A protein surface that mixes charged and nonpolar groups poses a chemical problem: a binder has to cover the greasy patches without stripping water from charges it cannot pair. The site considered here, on peptidyl-tRNA hydrolase from Rhabditina, is such a surface, with arginines and glutamates lying among valines, a leucine and a phenylalanine. The binder is a nanobody of 125 residues. Every complex described is a computed model, and every outcome is a prediction drawn from those models, not a measurement.

Target sequence: MSTPSSSLVMYIILRRDLISALNWPVGAVATQAAHAATAALWTFREDAETIKYMEDMDNMHKVTLGVDSEAELDAAREKLEKKNLLHRVWVEDGMRVAIALKPYPKNTAKDATRQLKLF

Starting nanobody: QVQLVESGGGSVQAGGSLRLSCAASGKTYSLQTMGWFRQAPGKEREGVAALGTTSGRTYYADSVKGRFTVSLDNAKNTVYLQMNSLKPEDTALYYCAASGAVLPLESLKKYAEYWGQGTQVTVSA

In silico complex, binder last:
């Protein structure tokens, strides 16, 4: 069953407390999302959905969701793992700071991510 | 940037036990999955067991379930494979694998970023 590339989405989960508690500049925090997404695309580069997602670069849809601590990020990771959703964790300064899923059809990750709000 | 070094292989009679170790060094804080694979001569490398380094969730191949146990010593960045009730069919070169991605065993073969050199396990009848 083939999925159109325009319906593929990368979900990113990013810690808001990098700004609010650790006082990181906005640019440094934005870079963590970029690290996570780049690492996920490279790690899963042989996956058919990743290939299809990258073939249509003008429609590389991403959604960045927020959590408020490393503990909340870890809880999100555990939910993704239980649902067998492939993802990459980004570590910066010895902390887990971001997660990026491989590209999936929009609804595939819905149950694992629905409770989270936009960053 | 991560090195994996296996140890603990050797020869044992059928029914015996061995414990393999895989020590990780380097940027180990980035790892999320570690696991064990094995390859007998003339066969494809196959998954044996894997473990989520943060979650502690474990995965096993059907052929080893109930006989092998994977575990992690987080302080030493070392994953273990306890192999009990060994059979001649378990004879293989055993490899450690790791990834910064969170992966079940069947995905780890395809997406592992780091591999060890392997340690030989030989089980005689």

Residues are numbered sequentially along each chain, not by an antibody scheme. At the start, CDR1 lies on the target's strand residues Val89 and Val91, and CDR2 meets the helix bearing Arg77 and Glu81. CDR3 covers the target's Phe44, forms a backbone hydrogen bond with His87 and makes a salt bridge to Arg88. Each candidate is made from the best design so far and compared with it.

The first candidate, L103W in CDR3, is predicted to impair binding severely. The binder's Leu103 rests against the target's Phe44, whereas the tryptophan variant yields no reliable model of the complex. The indole may be too large for the space, but there are no new contacts to confirm this.

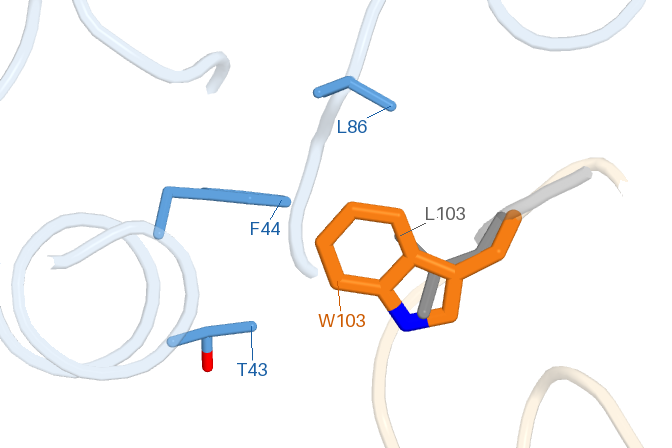
L103W beside target Thr43, Phe44 and Leu86, with the old side chain in gray, the new one in orange and the target's residues in blue. Each close-up shows one of several predicted models, with close polar atoms joined by dashes; the description keeps to bonds found in a majority of the models.

G100S, also in CDR3, ranks lower. Glycine only grazes the target's Arg88 and Val89, while serine presses on Arg88. The added contact may crowd the loop against the strand, or the loop may need glycine's backbone freedom.

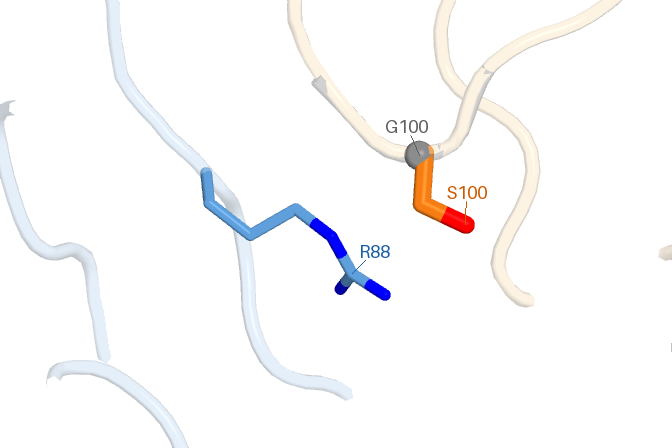
G100S beside target Arg88.

Y29I, in CDR1, leaves predicted binding about the same and is not kept. Isoleucine retains the tyrosine's contact with the target's Val91 and also reaches Gly94, which suggests that neither the aromatic ring nor its hydroxyl is essential here.

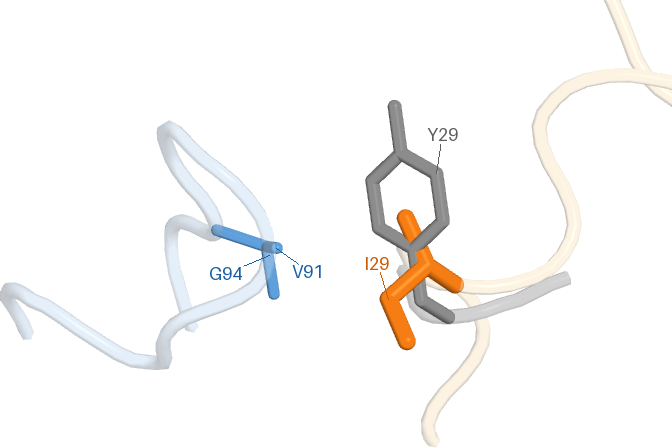
Y29I with target Val91 and Gly94.

Q32F, further along CDR1, brings a predicted gain and becomes the best design so far. Glutamine touches the target's Val89 alone, while phenylalanine spans Val89, Val91 and Arg96. A flat, nonpolar ring plausibly suits this strand surface because it can cover the valines and lie along the arginine without burying polar atoms of its own.

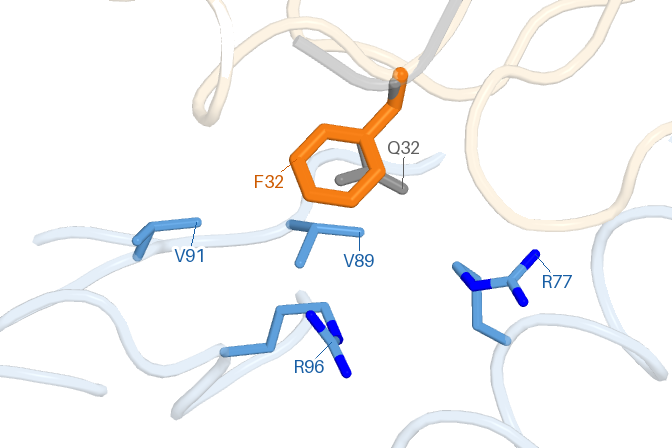
Q32F among target Arg77, Val89, Val91 and Arg96.

Adding T54L in CDR2 is predicted to improve binding, so Q32F+T54L is carried forward. Threonine contacts the target's Arg77, and leucine extends to Arg96 as well. Although arginine ends in a charge, its hydrocarbon stem can accept a nonpolar neighbor. Either the longer reach or the removal of threonine's polar, beta-branched side chain could account for the gain.

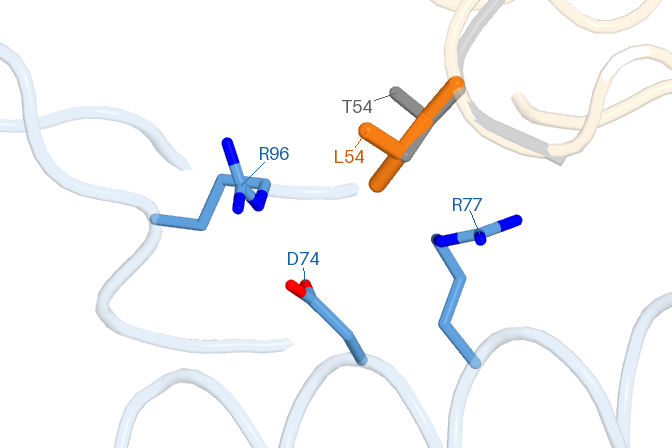
T54L near target Asp74, Arg77 and Arg96.

With L54F, predicted binding is weaker. Phenylalanine keeps the leucine's contacts with the target's Arg77 and Arg96 and adds Asp74. The likely cost is excess bulk, or a nonpolar ring shielding that carboxylate from water.

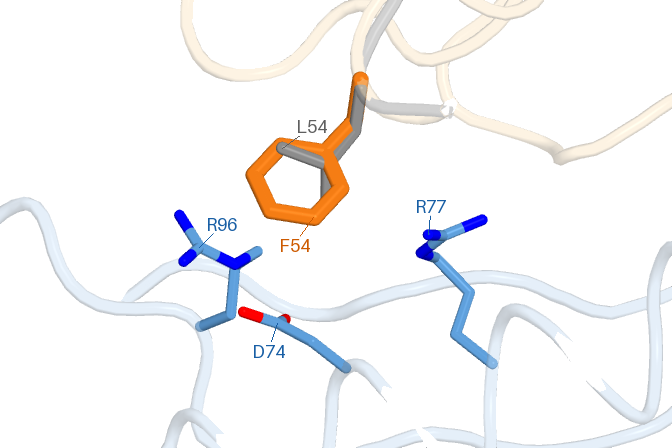
L54F near target Asp74, Arg77 and Arg96.

The CDR3 mutation Y111A ranks about level with the best design so far and is not adopted. Tyrosine lies across the target's Thr43, Phe44 and Leu86, while alanine scarcely reaches the first two. A backbone hydrogen bond appears between the binder's Gly100 and the target's Val89. It may offset the lost packing, or the tyrosine may contribute less than its size suggests.

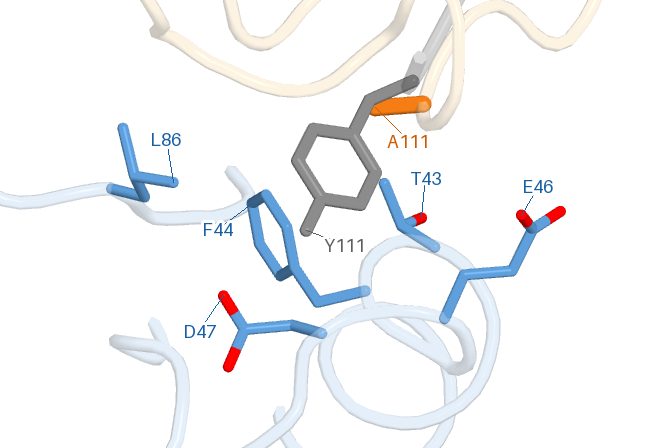
Y111A with target Thr43, Phe44, Glu46, Asp47 and Leu86.

F32L produces a large predicted loss. Leucine holds on to the target's Val89 but gives up Val91 and Arg96. Since both side chains are nonpolar, the ring's breadth and shape appear to matter beyond simple hydrophobicity.

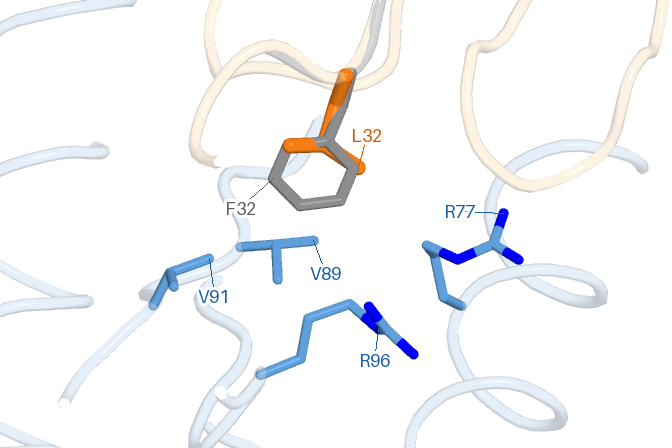
F32L among target Arg77, Val89, Val91 and Arg96.

G100W is predicted to impair binding. Where glycine makes only glancing contact, tryptophan leans on the target's Arg88, and the binder's Glu113 loses its salt bridge to that arginine. With a small and a large replacement both ranking lower, this position seems best left without a side chain.

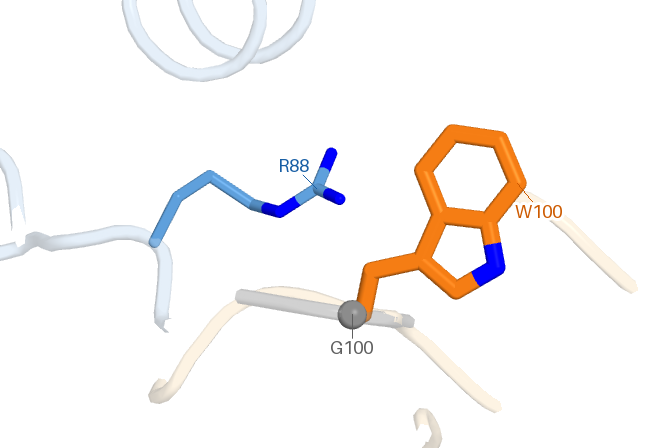
G100W beside target Arg88.

The candidate carrying F32K ranks lower. Lysine keeps only the target's Val89 from the ring's contacts, although the binder's Ala101 now meets the target's Arg88. A flexible chain probably covers the valines poorly, and its positive charge is an unlikely partner for the nearby arginines.

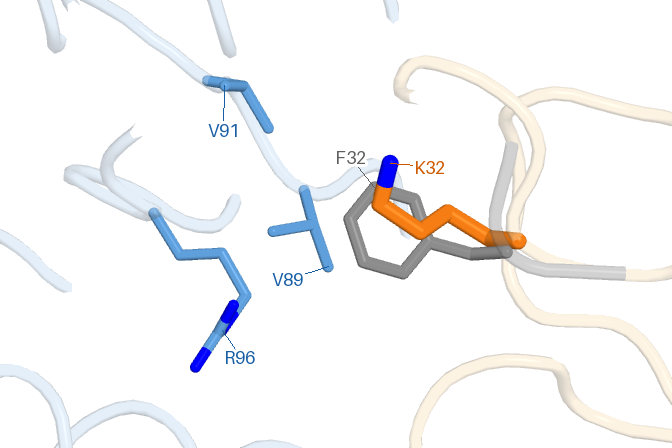
F32K with target Val89, Val91 and Arg96.

V102W, in CDR3, weakens predicted binding. Valine nestles among the target's Arg77, Glu81 and His87. Tryptophan preserves the backbone hydrogen bond to His87, but leaves Arg77, hydrogen-bonds to Glu81 and spreads over Asn84, Leu85 and Leu86. The binder's Tyr59 also gains a hydrogen bond to the target's Glu81, and the binder's Pro104 replaces Tyr111 against the target's Leu86. This wider footprint apparently cannot make up for the valine's compact fit between helix and strand.

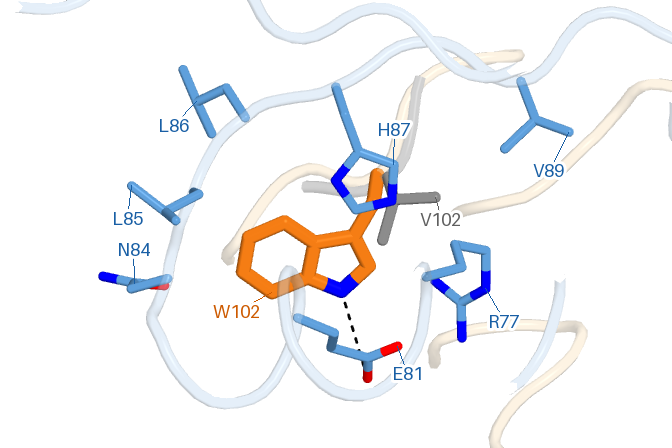
V102W with target Arg77, Glu81, Asn84, Leu85, Leu86, His87 and Val89.

L54A makes no appreciable difference to predicted binding, and leucine stays. Alanine loses the target's Arg96 and only brushes Arg77, against which the binder's Phe32 now settles. That adjustment may compensate. Alternatively, the earlier gain at this position may owe more to removing threonine than to leucine's reach.

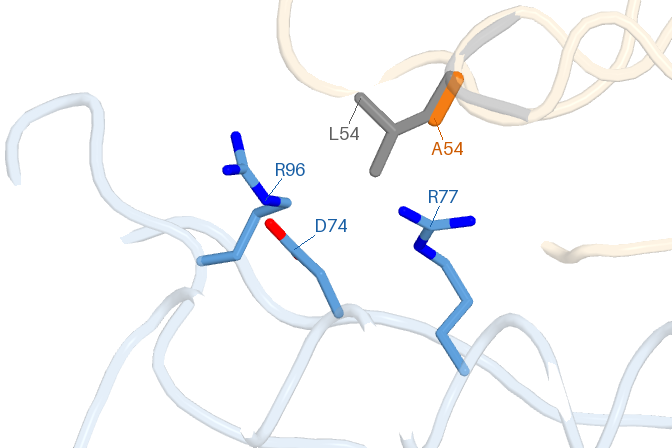
L54A near target Asp74, Arg77 and Arg96.

V102S ranks far lower. Serine keeps the backbone pairing with the target's His87 and adds hydrogen bonds to Arg77 and His87, but the valine's packing against Arg77 and Glu81 is gone. Elsewhere, the binder's Arg57 gains a hydrogen bond to the backbone of the target's Glu81, while the binder's Tyr111 leaves the target's Leu86. New hydrogen bonds often just replace those made with water, which may be why they fail to repay the lost nonpolar contact.

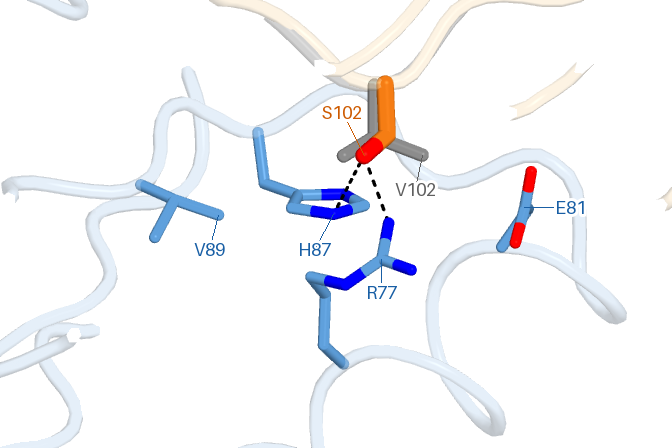
V102S among target Arg77, Glu81, His87 and Val89.

With F32E, predicted binding is much weaker. Glutamate touches the target's Val89 and forms a salt bridge with Arg77, but abandons Val91 and Arg96. The binder's Val102 also loses contact with the target's Arg77, while the binder's Tyr59 gains a hydrogen bond to the target's Glu81. Charge pairing seems a poor exchange for the ring, especially when it places a carboxylate beside a nonpolar patch.

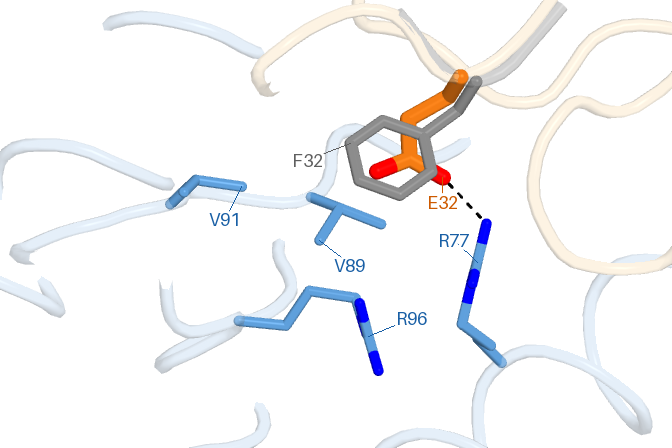
F32E among target Arg77, Val89, Val91 and Arg96.

L103V is predicted to be roughly neutral and is not kept. Valine maintains the leucine's contact with the target's Phe44 and adds Leu86. Set beside the tryptophan result, this suggests room for a modest aliphatic side chain but not for a much bulkier one.

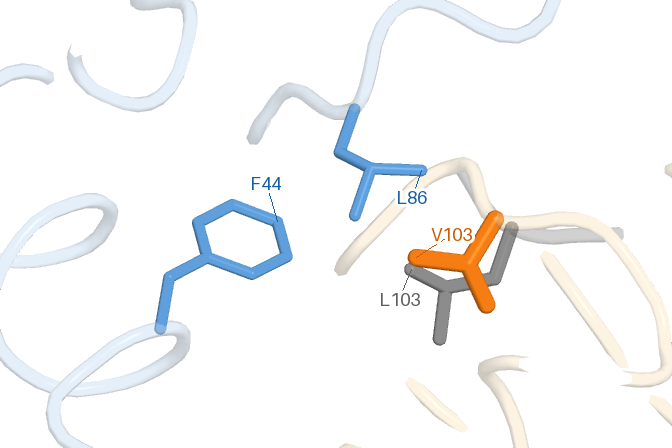
L103V beside target Phe44 and Leu86.

The best design overall is Q32F+T54L. It ranks far higher than the starting nanobody, and its interface is modeled with moderate confidence.

Final nanobody: QVQLVESGGGSVQAGGSLRLSCAASGKTYSLFTMGWFRQAPGKEREGVAALGTLSGRTYYADSVKGRFTVSLDNAKNTVYLQMNSLKPEDTALYYCAASGAVLPLESLKKYAEYWGQGTQVTVSA

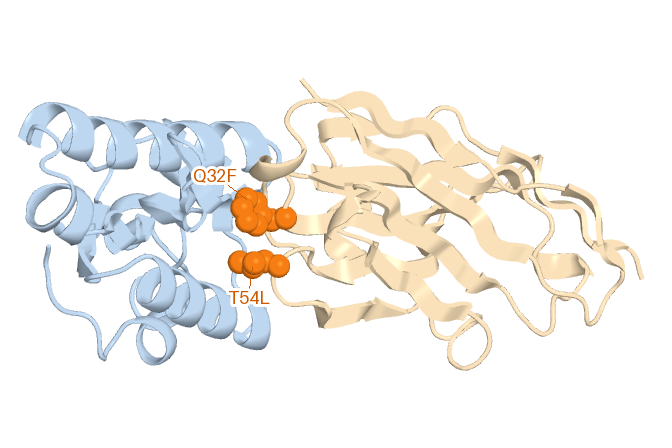
The whole final complex, with the target in pale blue, the binder in pale orange and the side chains changed by Q32F+T54L as orange spheres.

Against this target, the predictions favor well-fitted nonpolar side chains, even among charged residues. Binder positions 32 and 102 appear to carry the interface. At 32 the preference is for phenylalanine, spanning the target's Val89, Val91 and Arg96, over leucine, glutamine or a charge of either sign. At 102 it is for a compact valine against the target's Arg77, Glu81 and His87, with its backbone paired to His87.

Around these, the models favor leucine or alanine at binder position 54, leucine or valine at 103, and glycine at 100, close to the salt bridge between the binder's Glu113 and the target's Arg88. The binder's Tyr29 and Tyr111 each tolerate the one replacement tried. The predictions argue against added bulk at 100, large rings at 54, 102 and 103, and trading the nonpolar fit at 32 or 102 for a salt bridge or extra hydrogen bonds.